# Redesigning a nanobody against ribonuclease VapC, mutation by mutation

The target is ribonuclease VapC and the binder is a nanobody; both are numbered sequentially along the chains shown, not by an antibody scheme.

Target sequence: MNFLLDTNVLSEAQRPTPSARALAWLDAIDEDRVFLSVASIAELRRGVALLDEGRRRSALAAWLANDLPARFGGRILPIDQAVAERWGDLMAESRKTGTALSAMDGFFAATALARELTLVTRNVKDFAPFGVALLNPWED

Starting nanobody: EVKLVESGGGLVQPGGSLRLSCAASGSKSIMITMGWYRQTPGKQRDLVADISSSGTTYYGDSVKGRFTISRDNTKNTVYLQMNSLKPEDTAVYYCYGRNYLGHIYWGQGTQVTVSS

Computed backbone of the complex, before any changes:
């Protein structure tokens, strides 16, 4: 079973007091089964750019630029043509059925569907209507 | 559950040596970074030394040349060789480890006392 993390799961590890259950899940799984999307890189980079200059901003910028790419390598997945096509289908489905799906959540759902990954997220309700395999590490 | 277990602290005379070790258990992945902070009563923790999984080291100015950090990635363990110890090195030494997502774990601390 291979996992795609949404950005909130990745950010949880950075919190001073993360959920003990979510952290235990992250520590117990094989790192090689964990995938990220470039959508998370975009969200994290935006978050860094919004921070005031200082030690915290510099540390997060370095982690994002150096540590994550070095550790994950090819497990940081692009928004390629297959993902883009799935995304288009999901956004149309969202509109036709009136079920809300943000553009960014659409990319996570599309990546999970195109690459047959389990999407790891706290927000299971946001994705459930779209047929994505889901896991919430905060809850059972 | 990840746990960091320190050992090797104790009482030593000025000019003496101690070797600290810290093993990380409960993780399938090796830590990106491992090292030590130290704290004296009433003060904030100070970074003593750390070492990346690739072997890149950092030392605080007050310990350069006297302390040597190393690690064994197969055991997920970090070592601190502390030589030429001074009374100013007296503190609780806390192991830390940073996991593959950047979360930081702390050990419970081990007392190092350098008596004059």
């Amino acid at each position: 079973m291979n996992f795609l993390l949404d950005t909130n799961v990745l950010s949880e590890a950075q919190r001073p007091t993360p959920s003990a259950r979510a952290l235990a899940w992250l520590d117990a799984i094989d790192e090689d089964r964990v995938f990220l999307s470039v959508a998370s890189i975009a969200e994290l980079r935006r978050g860094v750019a919004l921070l005031d200059e200082g030690r915290r901003r510099s540390a997060l910028a370095a982690w994002l630029a150096n540590d994550l790419p070095a550790r994950f390598g090819g497990r940081i997945l692009p928004i390629d043509q297959a993902v883009a096509e799935r995304w288009g289908d999901l956004m149309a489905e969202s509109r036709k059925t009136g079920t809300a799906l943000s553009a960014m959540d659409g990319f996570f759902a599309a990546t999970a569907l195109a690459r047959e990954l389990t999407l790891v997220t706290r927000n299971v309700k946001d994705f459930a209507p779209f047929g994505v395999a889901l896991l919430n590490p905060w809850e059972d | 559950e990840v746990k960091l277990v320190e050992s090797g602290g104790g009482l030593v005379q000025p000019g003496g040596s101690l070797r600290l070790s810290c093993a990380a258990s409960g993780s399938k992945s090796i830590m990106i970074t491992m090292g030590w902070y130290r704290q004296t009563p009433g003060k904030q923790r100070d970074l003593v030394a750390d070492i990346s999984s690739s072997g890149t080291t950092y030392y605080g100015d007050s310990v350069k040349g006297r302390f040597t950090i190393s690690r064994d990635n197969t055991k997920n363990t970090v070592y601190l060789q502390m030589n030429s110890l001074k009374p100013e090195d007296t503190a609780v030494y806390y192991c830390y480890g940073r996991n593959y997502l950047g979360h930081i774990y702390w050990g419970q601390g081990t007392q190092v006392t350098v008596s004059s």

All structures and outcomes here are computed, not measured: the effect of each mutation is inferred from how a structure prediction model scores the interface.

## Trial 1: Ile30→Phe, Arg98→Phe, Tyr100→His, Tyr105→Phe

Ile30, in the nanobody's CDR1, makes a backbone hydrogen bond to the target's Arg71. The other three residues are in CDR3. Arg98 only grazes Asp67. Tyr100 hydrogen-bonds to the backbone of Leu26 and packs against Glu31, Arg71 and Phe72, while Tyr105 packs against Leu23 and hydrogen-bonds to Asp27.

With all four mutations, the nanobody is much less likely to bind, by the model, than the starting design, which stays the current lead. The model finds no reliable placement, so there are no new contacts to read. Phe105 lacks the hydroxyl that Tyr105 offers Asp27, which may contribute, but the four changes can't be separated.

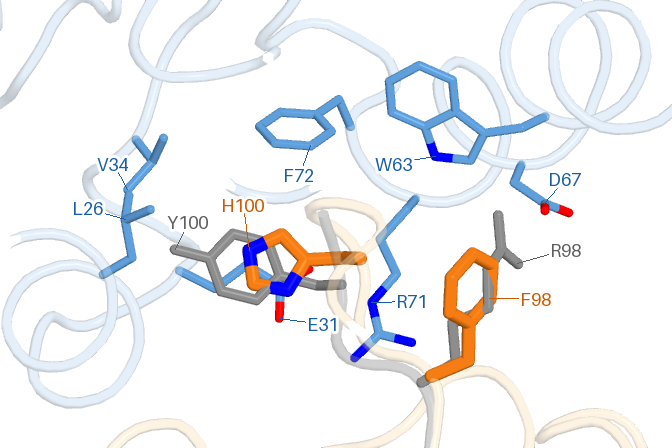
Tyr100→His and Arg98→Phe laid onto the earlier design's pose, with the old side chains gray, the new ones orange and the target's residues, including Leu26, Glu31, Asp67, Arg71 and Phe72, blue. In every panel, a dashed line is a polar contact in that particular model; a bond that most other predictions lack is treated as absent in the text.

## Trial 2: Lys28→Ala, Tyr105→Trp

Lys28, in CDR1, lies against the target's Ala28, Ile29 and Asp30. Tyr105 again starts from its packing on Leu23 and its hydrogen bond to Asp27.

By the model, this pair is much less likely to bind than the current lead, which is kept. Once more the complex has no dependable predicted pose. Ala28 gives up a positive charge close to Asp30, a plausible cost, though the change at 105 may matter as much.

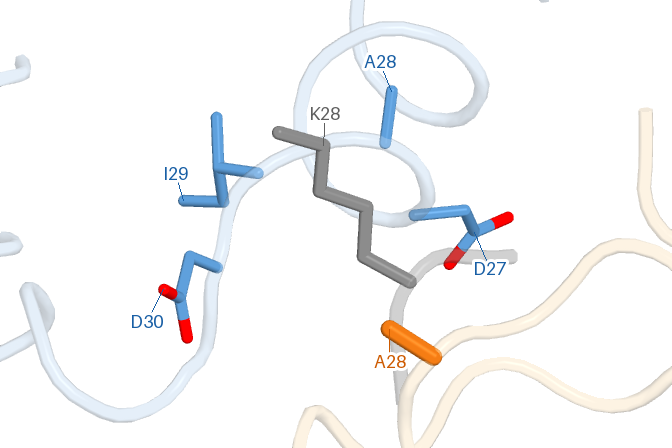
Lys28→Ala, with the target's Asp27, Ala28, Ile29 and Asp30.

## Trial 3: Lys28→Arg, His103→Arg

This time Lys28 keeps its positive charge but changes shape. His103, in CDR3, hydrogen-bonds to the backbone of the target's Ala13 and packs against Ala13, Pro18 and Leu23.

The double mutant is much less likely to bind, by the model, and the starting design remains the current lead. No trustworthy pose emerges. Since charge is preserved at 28 and added at 103, the original contacts don't explain the result, and neither mutation can be singled out.

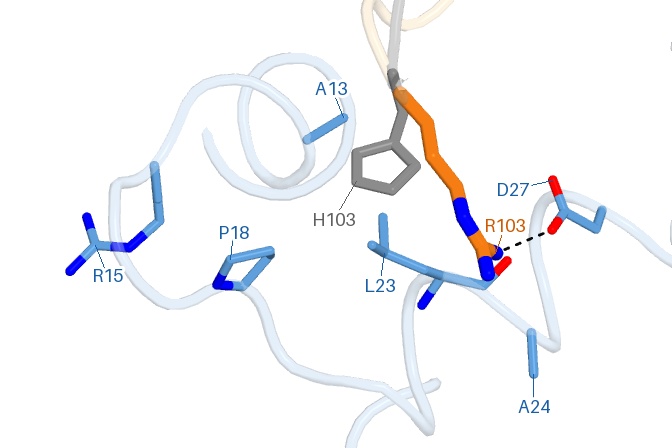
His103→Arg, with the target's Ala13, Arg15, Pro18, Leu23, Ala24 and Asp27.

## Trial 4: Ser29→Asn, Ile32→Leu, Tyr100→His, Gly102→Leu

In CDR1, Ser29 hydrogen-bonds to and packs on the target's Glu31, and Ile32 packs on Arg71. In CDR3, Tyr100 has the contacts described in trial 1, while Gly102 lies at the edge of Ala13, Gln14 and Trp63 with little real contact.

The model rates this combination more likely to bind, so it becomes the current lead. Asn29 still packs on Glu31, and Leu32 now packs on Asp67. His100 makes a backbone hydrogen bond to Trp63 and packs on Arg71. Leu102 packs on Gln14 and Trp63. Hydrogen bonds from Asn99, Leu101 and His103 disappear. The hydrophobic side chain gained at 102, beside Trp63, may help offset them, but the four mutations came together.

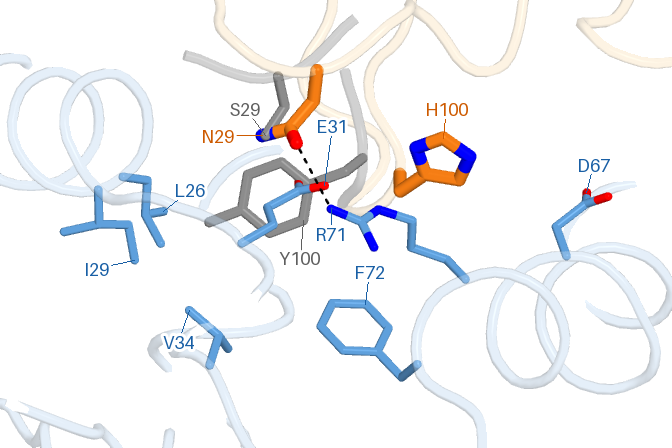
Tyr100→His and Ser29→Asn, with the target's Leu26, Ile29, Glu31, Val34, Asp67, Arg71 and Phe72.

## Trial 5: Lys28→Phe, His100→Arg, Leu101→Phe, Leu102→Val

In the current lead, Lys28 only brushes the target's Asp30. His100 has its backbone bond to Trp63 and its packing on Arg71, Leu101 packs on Leu26 and Phe72, and Leu102 on Gln14 and Trp63.

These four changes make binding much less likely, by the model, and none is carried forward. The predicted complex is too uncertain to yield contacts. Arg100 would bring a positive charge towards the target's Arg71, a possible source of repulsion, but the trial doesn't isolate it.

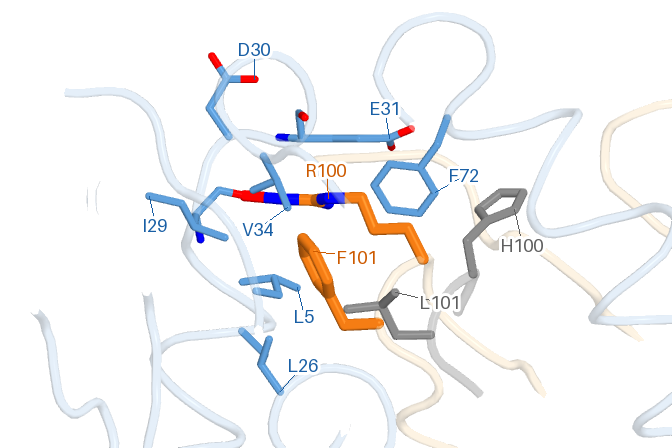
Leu101→Phe and His100→Arg, with the target's Leu5, Leu26, Ile29, Asp30, Glu31, Val34 and Phe72.

## Trial 6: Asn29→Ser, His103→Asn

Asn29 packs on the target's Glu31, and His103 packs on Ala13 and Leu23.

Compared with the current lead, the pair is much less likely to bind, by the model, and the lead stands. It has no well-defined pose. Both new side chains are smaller, so lost packing is a reasonable suspicion, without showing which position matters more.

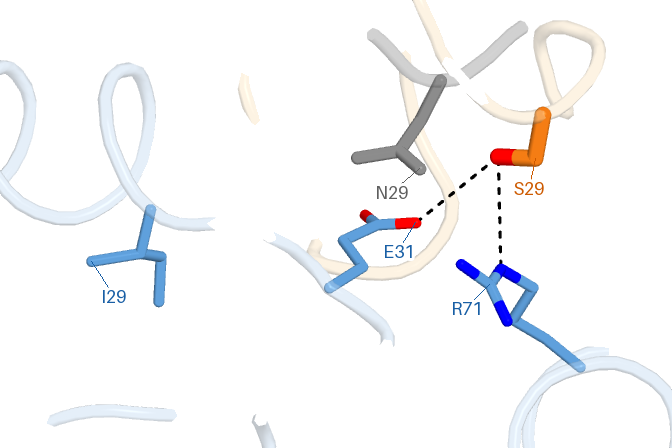
Asn29→Ser, with the target's Ile29, Glu31 and Arg71.

## Trial 7: Leu32→Tyr

Leu32, in CDR1, packs on the target's Asp67. Here it changes alone.

Tyr32 is less likely to bind, by the model, so Leu32 is kept. The new residue still packs on Asp67 and even adds a hydrogen bond to it. The listed contacts therefore don't explain the loss; the larger aromatic side chain may simply fit less well.

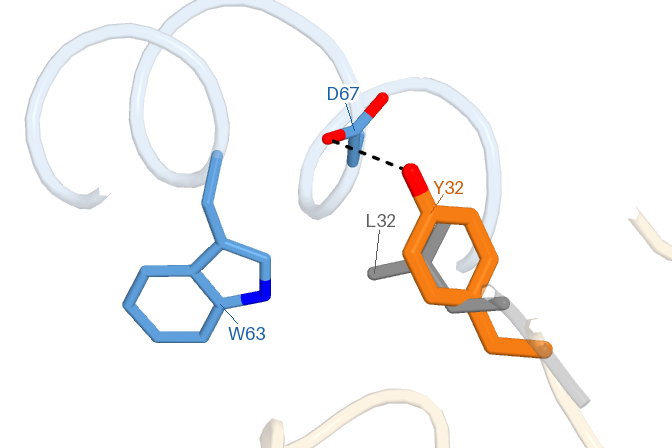
Leu32→Tyr, with the target's Trp63 and Asp67.

## Trial 8: His100→Glu

His100 makes a backbone hydrogen bond to the target's Trp63, and its side chain packs on Arg71.

This single mutation leaves the nanobody much less likely to bind, by the model, and His100 stays. No reliable pose is found. A negative charge might have been expected to suit Arg71, so the known contacts don't account for the result.

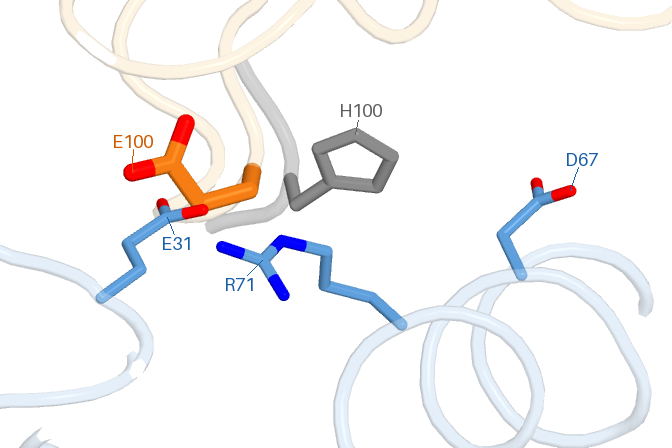
His100→Glu laid onto the earlier design's pose, with the target's Glu31, Asp67 and Arg71.

## Trial 9: Ile30→Ser

In the current lead, Ile30 no longer has any lasting contact with the target.

With Ser30 the nanobody is more likely to bind, by the model, and the mutation joins the current lead. Ser30 itself only skims Arg71, while the binder's Lys28 now packs on Asp30. A small polar side chain may sit more comfortably near charged Arg71 than a greasy one that buries nothing.

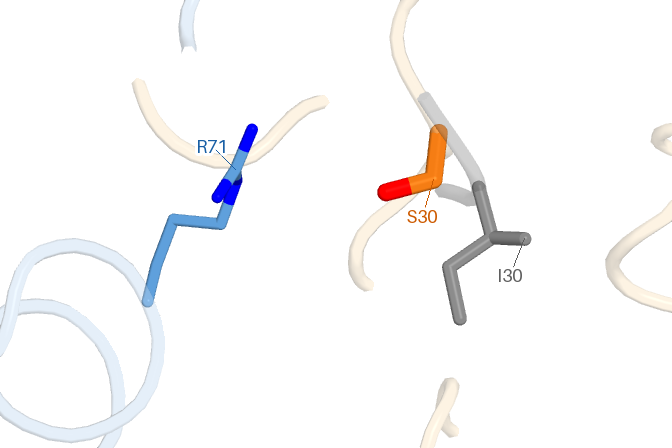
Ile30→Ser, with the target's Arg71.

## Trial 10: Leu32→Phe

Leu32 still packs on the target's Asp67, and this trial gives it an aromatic ring without a hydroxyl.

Phe32 proves much less likely to bind, by the model, so Leu32 remains. The ring packs on Asp67 just as Leu32 does, and the contacts again offer no explanation. As with Tyr32, the extra bulk of an aromatic group is a possible cause.

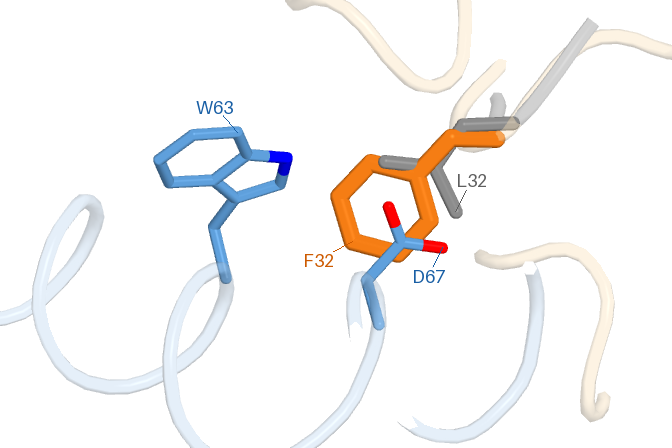
Leu32→Phe, with the target's Trp63 and Asp67.

## Trial 11: Lys28→Arg, Leu101→Ala

Lys28 now packs on the target's Asp30. Leu101, in CDR3, packs on Leu10, Leu26 and Phe72.

The two mutations together are much less likely to bind, by the model, and the current lead is unchanged. Its partner's position is left unresolved in the prediction. Ala101 offers far less hydrophobic surface to those three residues, a likely weakness, though Arg28 could also contribute.

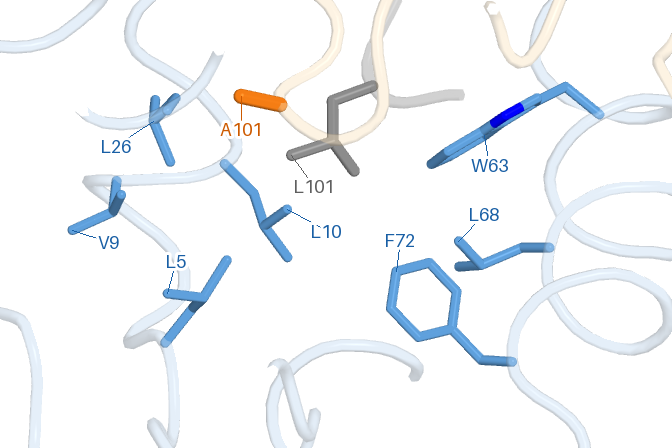
Leu101→Ala, with the target's Leu5, Val9, Leu10, Leu26, Trp63, Leu68 and Phe72.

## Trial 12: Leu101→Phe, His103→Arg

Leu101 starts from the same hydrophobic contacts, and His103 packs on the target's Ala13 and Leu23.

This pair is more likely to bind, by the model, and becomes the current lead. Phe101 packs on Leu5, Leu10, Leu26, Glu31 and Phe72. Arg103 hydrogen-bonds to the backbone of Leu23, packs on it and forms a salt bridge with Asp27. A larger hydrophobic side chain and a well-matched charge both look favorable, but their shares are unknown.

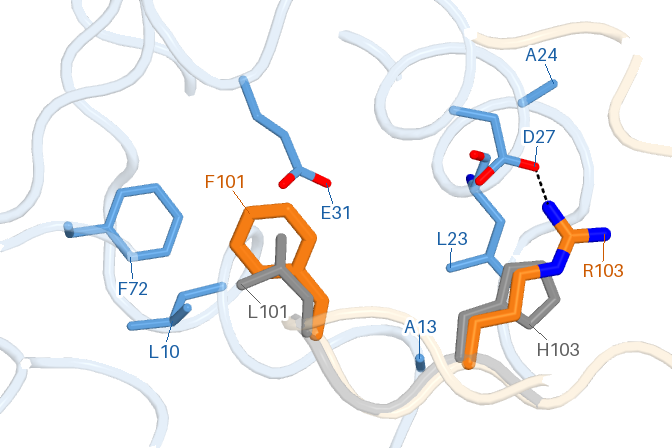
Leu101→Phe and His103→Arg, with the target's Leu10, Ala13, Leu23, Ala24, Asp27, Glu31 and Phe72.

## Trial 13: Ser27→Lys, Phe101→Asn

Ser27, in CDR1, hydrogen-bonds to the backbone of the target's Asp27. Phe101 has the broad packing just described.

The model makes this version much less likely to bind, and both original residues are retained. The pose shifts: Lys27 has no lasting contact, while Asn101 packs only on Leu26 and hydrogen-bonds to Asp27 and Arg71. Polar Asn101 probably can't replace the hydrophobic packing of Phe101, although Lys27 changes at the same time.

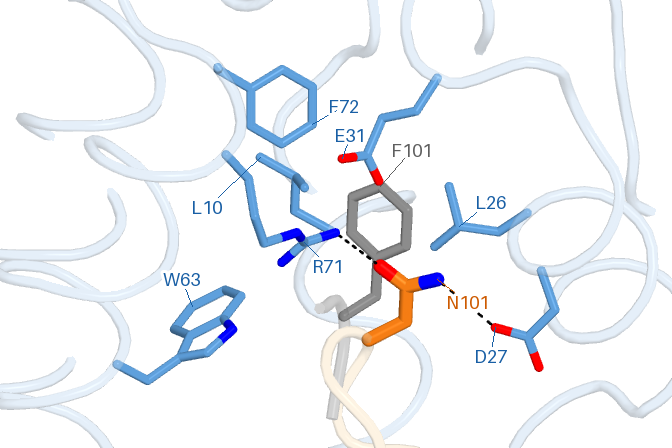
Phe101→Asn, with the target's Leu10, Leu26, Asp27, Glu31, Trp63, Arg71 and Phe72.

## Trial 14: Leu102→Gly, Tyr105→Lys

Leu102 packs on the target's Gln14 and Trp63. Tyr105 both packs on and hydrogen-bonds to Asp27.

Binding becomes much less likely, by the model, and the current lead holds. Gly102 hardly meets Gln14. Lys105 forms a salt bridge with Asp27, but Arg103 loses its own, so the new charge seems to replace an interaction rather than add one.

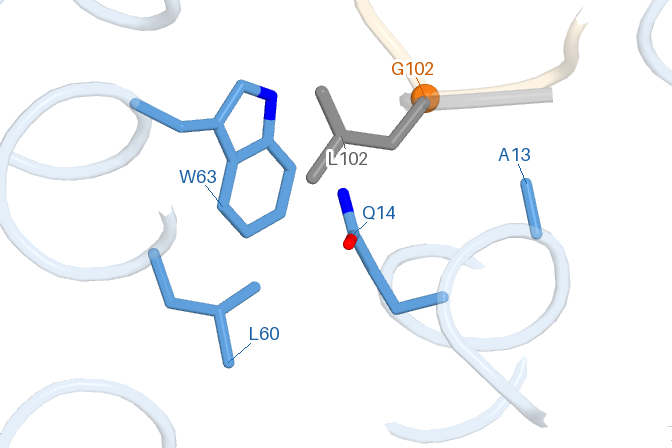
Leu102→Gly, with the target's Ala13, Gln14, Leu60 and Trp63.

## Trial 15: Lys28→Gly, Asn29→Ala, His100→Tyr, Phe101→Leu

Lys28 packs on and forms a salt bridge with the target's Asp30. Asn29 hydrogen-bonds to the backbones of Ile29 and Glu31 and packs on Glu31. His100 and Phe101 keep their contacts from the current lead.

All four together are much less likely to bind, by the model, and none is adopted. Gly28 and Ala29 have no lasting contacts. Tyr100 keeps the backbone bond to Trp63 and packs on Asp67 and Arg71, but Leu101 reaches only Phe72. The lost charge and polar contacts in CDR1 are a plausible cause, alongside the reduced packing at 101.

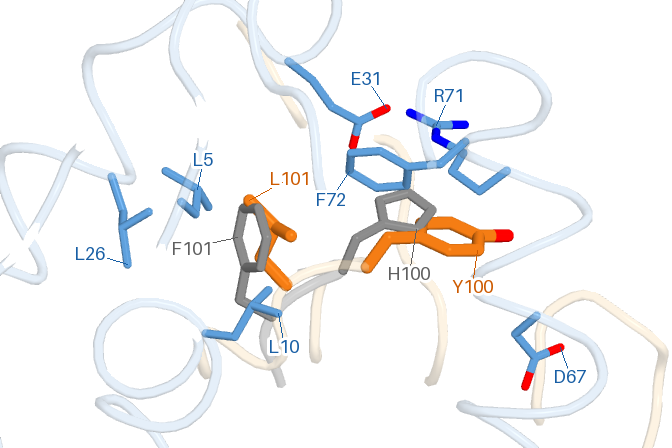
Phe101→Leu and His100→Tyr, with the target's Leu5, Leu10, Leu26, Glu31, Asp67, Arg71 and Phe72.

## Trial 16: Leu102→Ile, Tyr105→Ser

Leu102 and Tyr105 start from the contacts given in trial 14.

The pair is much less likely to bind, by the model, so neither mutation is kept. Ile102 still packs on the target's Gln14 and Trp63, whereas Ser105 has no lasting contact. Losing Tyr105's interaction with Asp27 is the more visible change, but the pair doesn't prove it decisive.

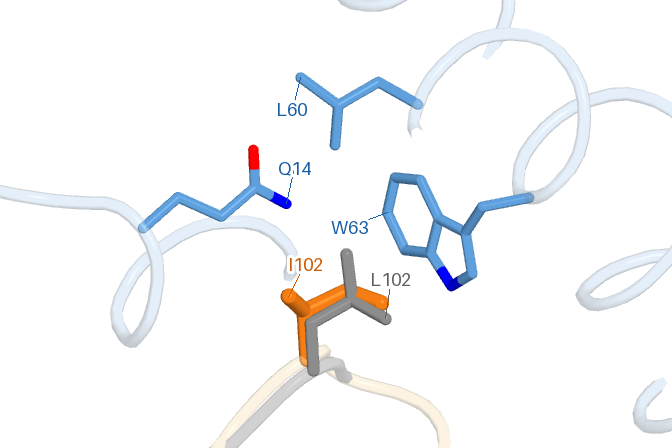
Leu102→Ile, with the target's Gln14, Leu60 and Trp63.

## The overall best design

The lead set in trial 12 is the overall best, and by the model it is much more likely to bind than the starting nanobody. It carries Ser29→Asn, Ile30→Ser, Ile32→Leu, Tyr100→His, Leu101→Phe, Gly102→Leu and His103→Arg.

Final nanobody: EVKLVESGGGLVQPGGSLRLSCAASGSKNSMLTMGWYRQTPGKQRDLVADISSSGTTYYGDSVKGRFTISRDNTKNTVYLQMNSLKPEDTAVYYCYGRNHFLRIYWGQGTQVTVSS

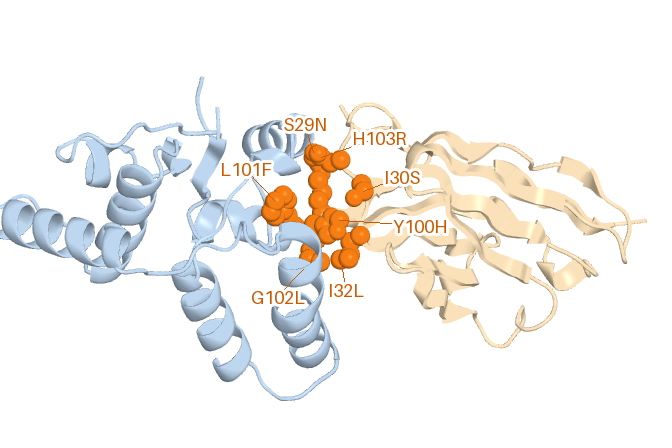
The whole final complex, with the target pale blue, the binder pale orange and the side chains that differ from the start shown as orange spheres.

## What this target wants from a binder

The predictions favor a CDR3 that puts a large hydrophobic side chain at 101, among the target's Leu5, Leu10, Leu26 and Phe72. Phe101 is in the best design, though it arrived with Arg103; Ala and Asn both fared badly in pairs. Leu102 suits the surface by Gln14 and Trp63, while Gly, Val and Ile appeared only in losing combinations.

Around the target's Asp27, the favored partners are a positive charge at 103 and Tyr105. Arg103 lost in one pairing and won in another, so its value may depend on its surroundings. Every replacement of Tyr105 lost, but always in company.

In CDR1, Lys28 and Asn29 address Asp30 and Glu31. Even Arg28 failed in both its pairings, so positive charge alone may not be enough at 28. The clearest lessons come from single mutations: Ser30 is preferred to Ile30, Leu32 to Tyr or Phe, and His100 to Glu.

The predictions therefore advise against aromatic residues at 32, a negative charge at 100, and small or polar replacements at 101. They also caution against judging a mutation by its contacts alone, since Phe32 and Tyr32 kept theirs and still scored worse.